Side-chain swaps in a nanobody against an archaeal Sm-like protein

The target is a putative snRNP Sm-like protein from Methanosarcina acetivorans: MANRPLDILNNALDTPVIVRLKGAREFRGELKGYDIHMNLVLDNAEELRDGEVVSKFSSVVIRGDNVVYVSP

The starting binder is a nanobody (VHH): QVQLVESGGGMVQPGGSLRLSCAASGFTVNDYAMSWVRRAPGKGPEWVSYIEAGSDDTDYADSVKGRFTISRDNAKNTLYLQMNSLKPEDTALYYCARIEELDDAVAELIWGQGTQVTVSS

Predicted complex (target, then binder):
Amino acid sequence: MANRPLDILNNALDTPVIVRLKGAREFRGELKGYDIHMNLVLDNAEELRDGEVVSKFSSVVIRGDNVVYVSP
Amino acid sequence: QVQLVESGGGMVQPGGSLRLSCAASGFTVNDYAMSWVRRAPGKGPEWVSYIEAGSDDTDYADSVKGRFTISRDNAKNTLYLQMNSLKPEDTALYYCARIEELDDAVAELIWGQGTQVTVSS
Repeated sequence: MANRPLDILNNALDTPVIVRLKGAREFRGELKGYDIHMNLVLDNAEELRDGEVVSKFSSVVIRGDNVVYVSP
Repeated sequence: QVQLVESGGGMVQPGGSLRLSCAASGFTVNDYAMSWVRRAPGKGPEWVSYIEAGSDDTDYADSVKGRFTISRDNAKNTLYLQMNSLKPEDTALYYCARIEELDDAVAELIWGQGTQVTVSS
């Protein structure tokens, strides 16, 4: 099997993840998809501020150029 | 509440045609950018087609350009995807999506449950 940069995201499909964005923004949700630019689709997503949920969404797309890291 | 219901999928031979429908309730389709998105087995979502809020401006993925046409019927509050010259690689679960940009980094999606399209000889 080839070791690809996207292998970590493949292992996280259909699982809860934490996504940290630029500007101290944080989202949590179930990772349902991504592309080679790390644009991410999260279901049952929550945006957090200072550890508190401030918004909830059934689905969001997070633009990959704003992702700092993704943690399963 | 807000709901999207896709229909019109099915099994079709290569070269065939299907028209997908997406009935919307709880909001006015014309007020939002709308899209068709598909997921092939084992793959992430692929944007297929897009139509601007309040206009007939459309765009398509290169893989479907010239074969698929997105349209809207405001009287029926329904989005359509006409799919012609279907290929086996078009096999996927097709969703319509309402797109609401929240900011530069994030957009909200409302999806239906999808309608299965299977292209096989």

Residues are numbered sequentially along each chain, not by an antibody scheme. Nothing here has been measured: all structures and outcomes are computed predictions.

The site lies mostly on the target's strands. The binder's CDR3 loop runs alongside one of them, with backbone hydrogen bonds from A105, A107 and L109 to target R63, V61 and S59, respectively. Binder L102 rests on target F57, and binder V106 on target F27 and V60. Binder E101 and D103 form salt bridges with target R63 and R25, while framework residues P45 and W111 meet target G33 and V41.

All swaps are in the binder. Each variant is compared with the parent, the best design so far, and its swaps carry forward only if it becomes the new parent.

Problem 1. Say whether D104S with I110P hurts or helps predicted binding.

Solution. It hurts greatly. In the parent, these CDR3 residues only graze target R63 and S58, yet the variant has no reliable placement on the target. Proline may distort the backbone beside the paired stretch, though neither swap is tested alone.

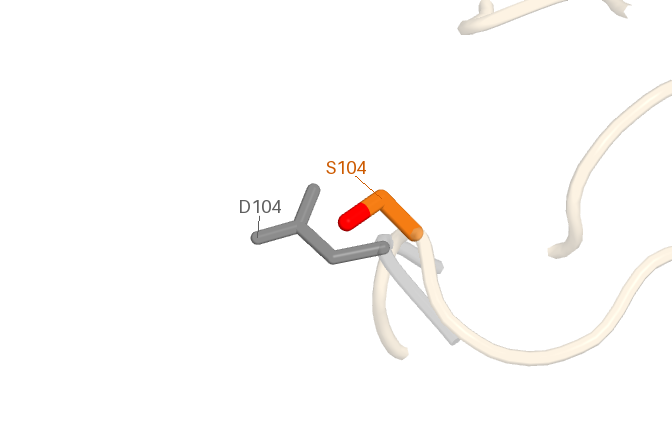
D104S, with no target residue near enough to draw; close-ups show old side chains in gray, new ones in orange and target residues in blue. These views use one predicted model apiece and draw its polar contacts as dashes; the description keeps to bonds found in a majority of the models.

Problem 2. Would S55T with D104E leave the nanobody binding any differently from the parent?

Solution. No, essentially no differently, as predicted. Position 55 in CDR2 makes no lasting contact either way. The longer E104 keeps its negative charge and merely brushes target R63 and now N66. The parent stays.

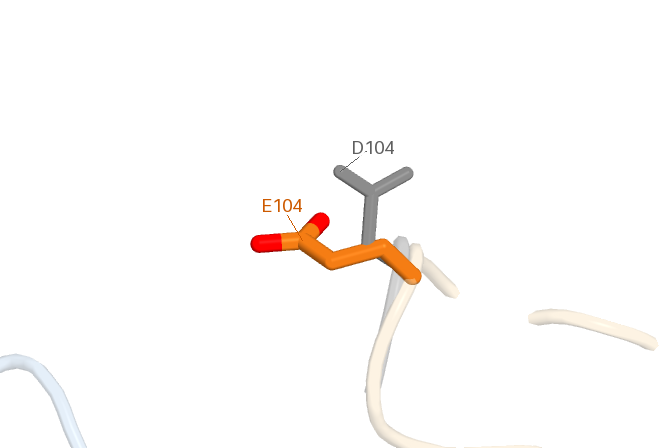
D104E, with no target residue close enough to show.

Problem 3. Does A105M with A107I render the binder less effective?

Solution. Yes, it is predicted to be less effective. Both alanines bond to the target's backbone, and A105 also nestles against target N66. The variant's position is uncertain. Larger side chains may crowd a stretch where the two backbones must approach closely.

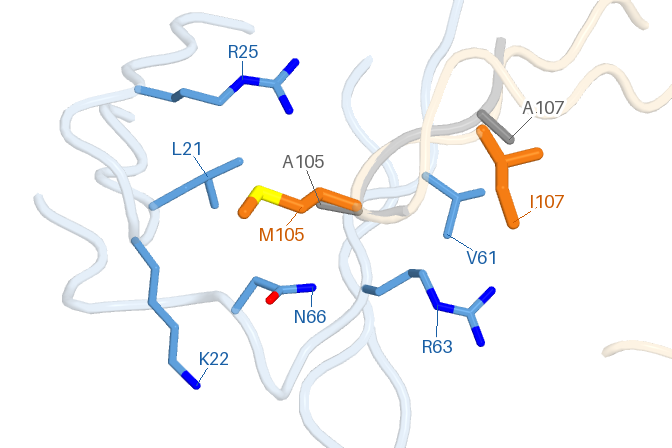
A105M and A107I with target L21, K22, R25, V61, R63 and N66.

Problem 4. Say whether combining A33R, E100H and E101P hurts or helps predicted binding.

Solution. Neither, so the parent stays. Positions 33 in CDR1 and 100 in CDR3 have no stable contact before or after. P101 gives up the salt bridge to target R63, which suggests that this bridge is dispensable, unless the other swaps compensate.

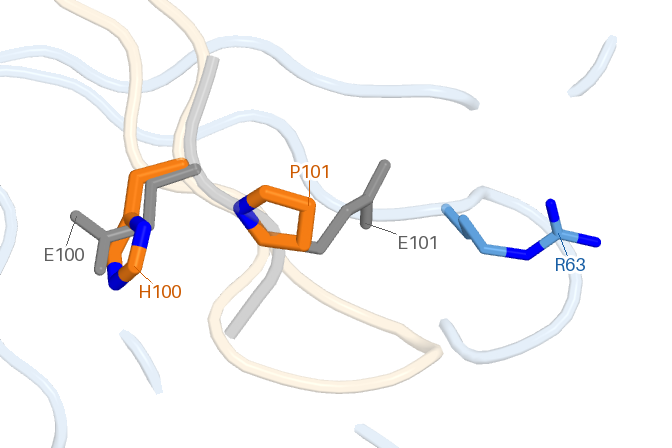
E101P and E100H with target R63.

Problem 5. Would A105S with V106T change how the nanobody binds?

Solution. Yes, it is expected to bind far more weakly. The parent sets A105 against target N66 and V106 against target F27 and V60, while the variant finds no dependable fit. Threonine is about the size of valine, so the cost may lie in burying a hydroxyl on a hydrophobic patch. The serine could also contribute.

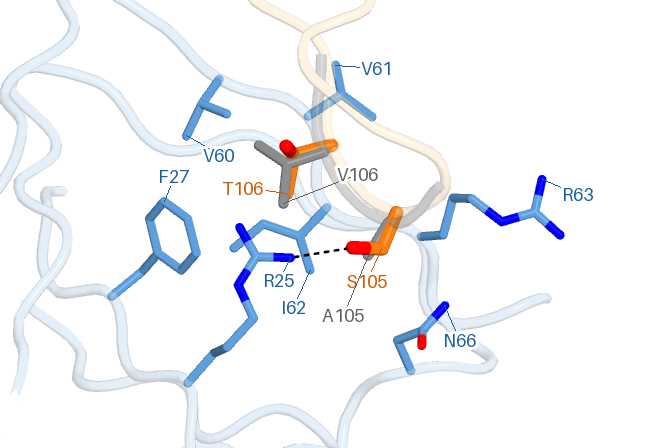
A105S and V106T with target residues including F27, V60, R63 and N66.

Problem 6. Does D104E with E108L make the binder less effective?

Solution. Yes, modelled binding is weaker. In CDR3, D104 skims target R63 and E108 skims target F57, S59 and V60; the variant cannot be placed with confidence. Since D104E is tolerated in variant 2, suspicion falls on replacing charged E108 with leucine, although such light contacts do not explain why.

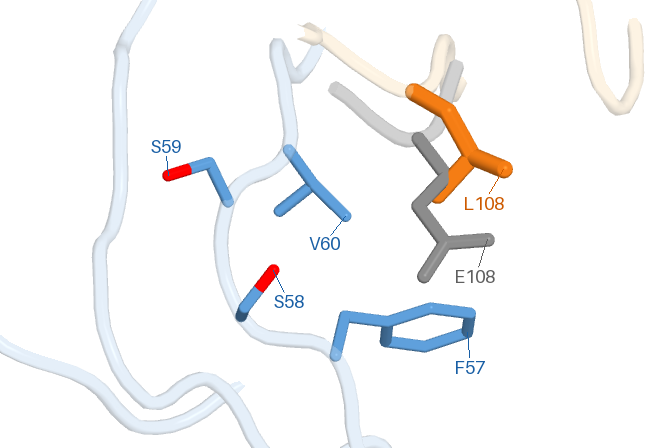
E108L with target F57, S58, S59 and V60.

Problem 7. Say whether combining D103W, V106P and L109E hurts or helps predicted binding.

Solution. It hurts greatly, and no clear binding arrangement emerges. Tryptophan cannot replace the salt bridge to target R25, proline constrains the backbone at target F27 and V60, and glutamate brings a charge where leucine lay on target V61. Any of these could be responsible.

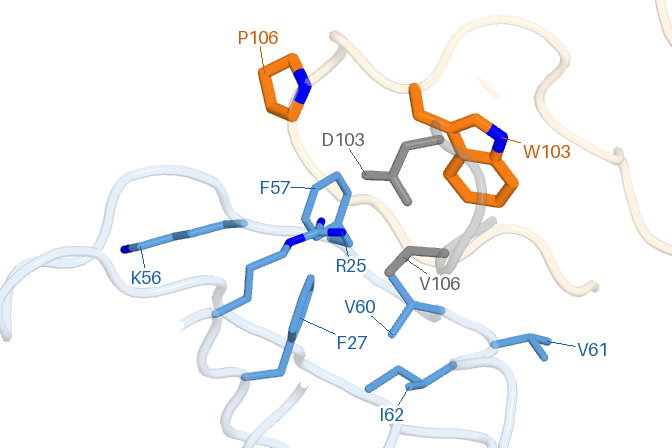
D103W and V106P laid onto the parent's pose, with target residues including R25, F27 and V60.

Problem 8. Would E100K, D104E and L109H together leave the nanobody binding any differently?

Solution. Yes, more strongly in the prediction, and this becomes the parent. K100 makes no lasting contact, and E104 still only grazes target R63. H109 keeps the backbone bond to target S59 and the packing on target V61, but no longer packs against that serine. Binder V106 gains contact with target I62. The loop may sit better, but no single swap can take the credit.

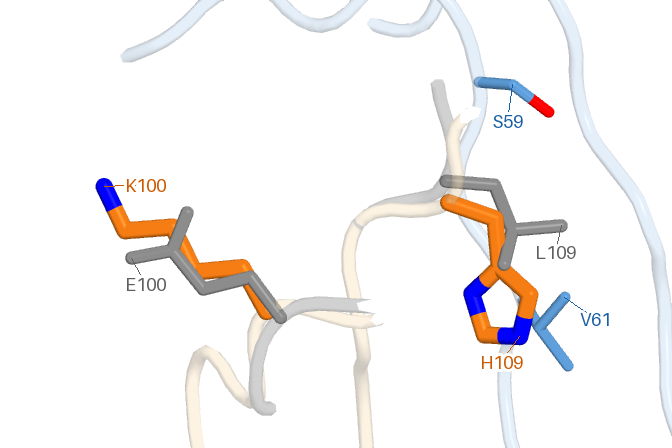
L109H and E100K with target S59 and V61.

Problem 9. Does D103W with A105Y render the binder less effective?

Solution. Yes, far less effective by prediction. The variant has no trustworthy placement. It removes the acid that pairs with target R25 and puts a large ring where alanine fits against target N66, so lost charge pairing and crowding are both plausible causes.

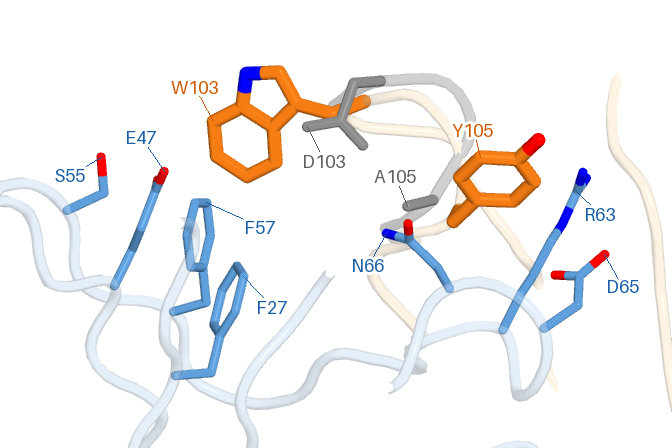
A105Y and D103W with target residues including F27, F57, R63 and N66.

Problem 10. Say whether D103E with I110F hurts or helps predicted binding.

Solution. It hurts greatly, leaving the binding geometry unresolved. Glutamate keeps the charge of D103 but is one carbon longer, which may misalign the bridge to target R25. I110 only brushes target S58, but a bulky ring there could also be at fault.

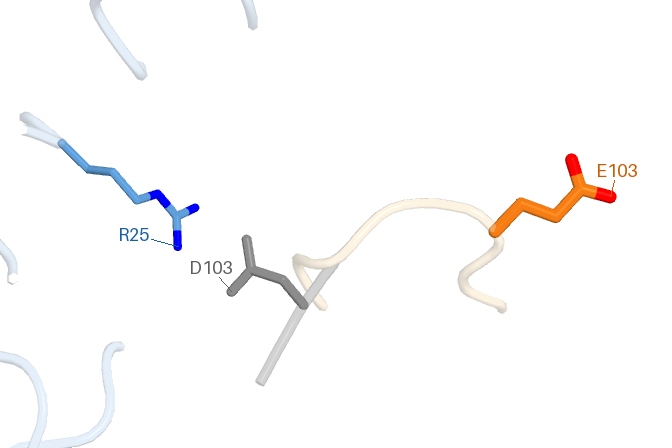
D103E laid onto the parent's pose, with target R25.

Problem 11. Would A33K with D56G change how the nanobody binds?

Solution. Yes, it is predicted to bind more strongly, and both swaps pass to the new parent. Neither position, in CDR1 and CDR2 respectively, holds a contact before or after, and binder V106 loses its packing on target I62. The contacts do not explain this gain.

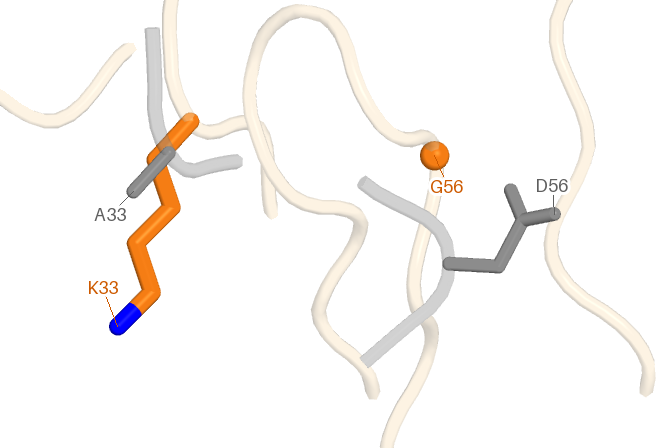
A33K and D56G, with no target residue near enough to draw.

Problem 12. Do A105W, E108L and H109L together make the binder less effective?

Solution. Yes, computed binding is much weaker. In the parent these positions lean on target N66, F57 and V61, respectively; the variant has no reliable fit. Leucine at 109 is compatible with the starting interface, so the bulky tryptophan and E108L are likelier causes of the lost fit.

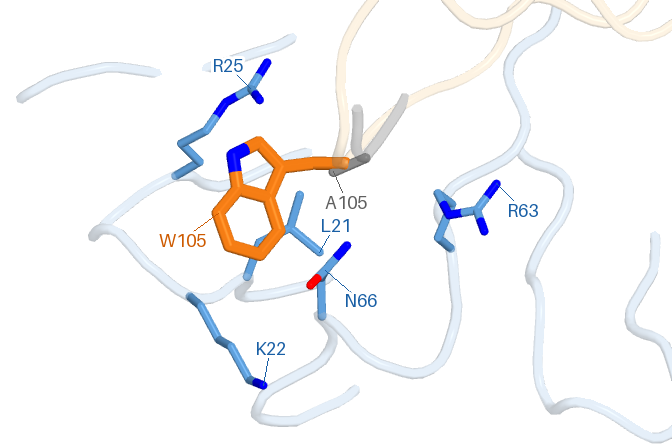
A105W with target L21, K22, R25, R63 and N66.

Problem 13. Say whether N30G with H109Y hurts or helps predicted binding.

Solution. It helps, and the variant becomes the parent. Position 30 in CDR1 has no lasting contact either way. Y109, like histidine, bonds to the backbone of target S59 and lies on target V61. Its larger ring may cover that valine better, though the glycine could share the credit.

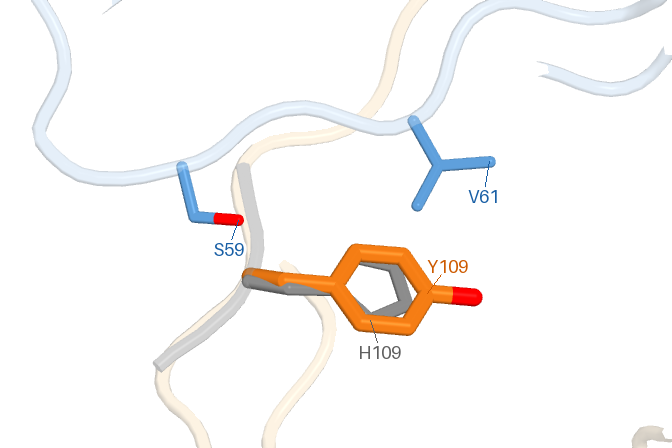
H109Y with target S59 and V61.

Problem 14. Would Y109S with I110H leave the nanobody binding any differently?

Solution. Yes, far more weakly in the model. S109 keeps the backbone bond and adds a hydrogen bond to target S59, but gives up the packing on target V61. H110, like isoleucine, just grazes target S58. Binder R39 also loses a hydrogen bond to the backbone of target K32. The added polar contact seems a poor exchange for a ring over a hydrophobic side chain.

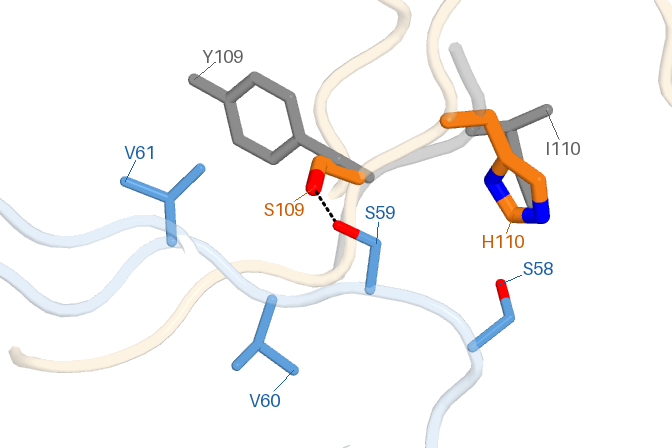
Y109S and I110H with target S58, S59, V60 and V61.

Problem 15. Does V106F with Y109F render the binder less effective?

Solution. Yes, it is predicted to be far less effective, and its placement is uncertain. The parent's V106 fits among target F27, V60 and, once again, I62, where phenylalanine may be too large. Y109F keeps a ring for target V61 and removes only a hydroxyl, but its effect is not isolated.

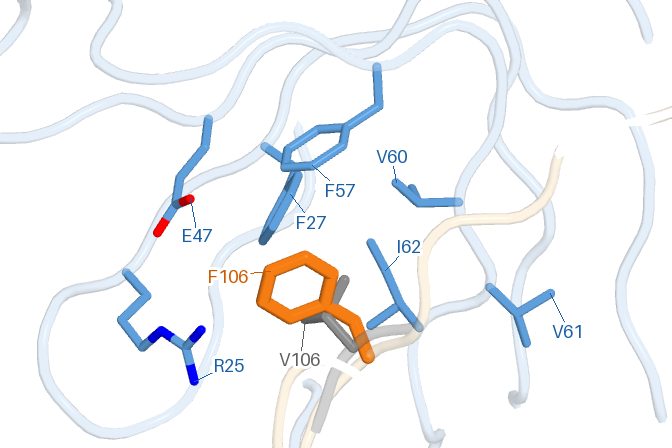
V106F with target residues including F27, F57, V60 and I62.

Problem 16. Say whether L102V with V106A hurts or helps predicted binding.

Solution. It hurts. V102 still reaches target F57, whereas A106 keeps target F27 but loses V60 and I62. Alanine probably leaves this hydrophobic patch underfilled.

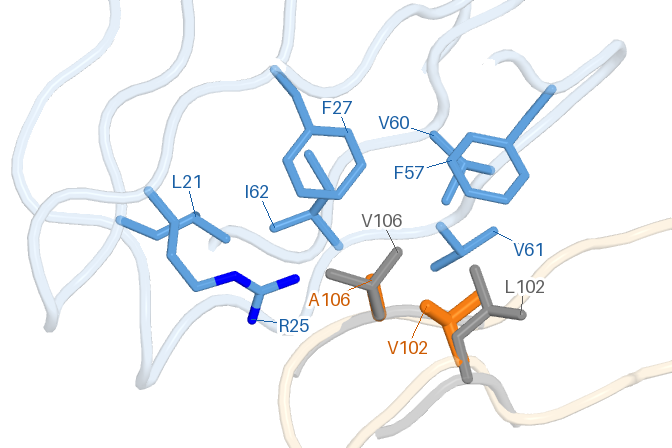
V106A and L102V with target residues including F27, F57, V60 and I62.

Problem 17. Would K33I, K100E and Y109L together change how the nanobody binds?

Solution. Yes, it is expected to bind far more weakly. Positions 33 and 100 still have no stable contact. L109 keeps its backbone bond and touches target V41 and S59 as well as V61, but binder P45 loses its packing on target Y34, and binder W111 its hydrogen bond to target S59. Losing the ring may shift the framework, and losing the two positive charges may also matter.

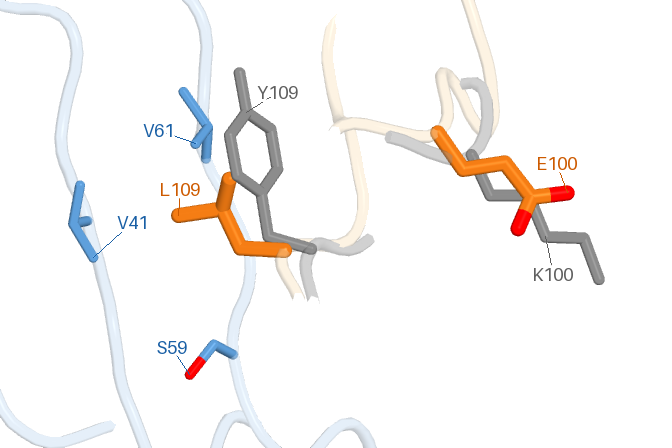
Y109L and K100E with target V41, S59 and V61.

The best design overall is variant 13: QVQLVESGGGMVQPGGSLRLSCAASGFTVGDYKMSWVRRAPGKGPEWVSYIEAGSGDTDYADSVKGRFTISRDNAKNTLYLQMNSLKPEDTALYYCARIKELDEAVAEYIWGQGTQVTVSS

It differs from the start by N30G, A33K, D56G, E100K, D104E and L109Y. Its predicted binding is far better than the starting binder's, and its interface is modelled with confidence.

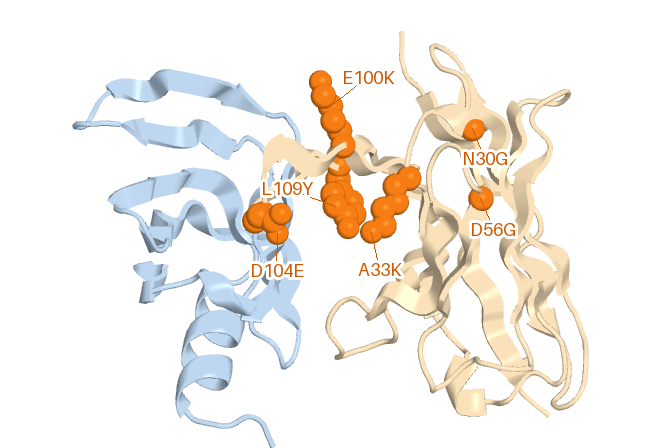
The final complex, with the target pale blue, the binder pale orange and side chains that differ from the start as orange spheres.

Against this target, the predictions favor a CDR3 whose backbone at 105, 107 and 109 pairs with target R63, V61 and S59. They favor small alanines at 105 and 107, valine at 106 for target F27, V60 and I62, aspartate at 103 for target R25, and a ring such as tyrosine at 109 over target V61. Binder L102 and E108 cover target F57, and framework residues R39, P45, W47 and W111 complete the interface. Lysines at 33 and 100 and glycines at 30 and 56 accompany predicted gains without steady contacts of their own.

The predictions disfavor bulk at binder positions 105 and 107, a larger, smaller or polar residue at 106, replacement of D103 or I110, leucine at 108, and a small or acidic residue at 109. Because every variant combines swaps, each of these preferences remains an inference.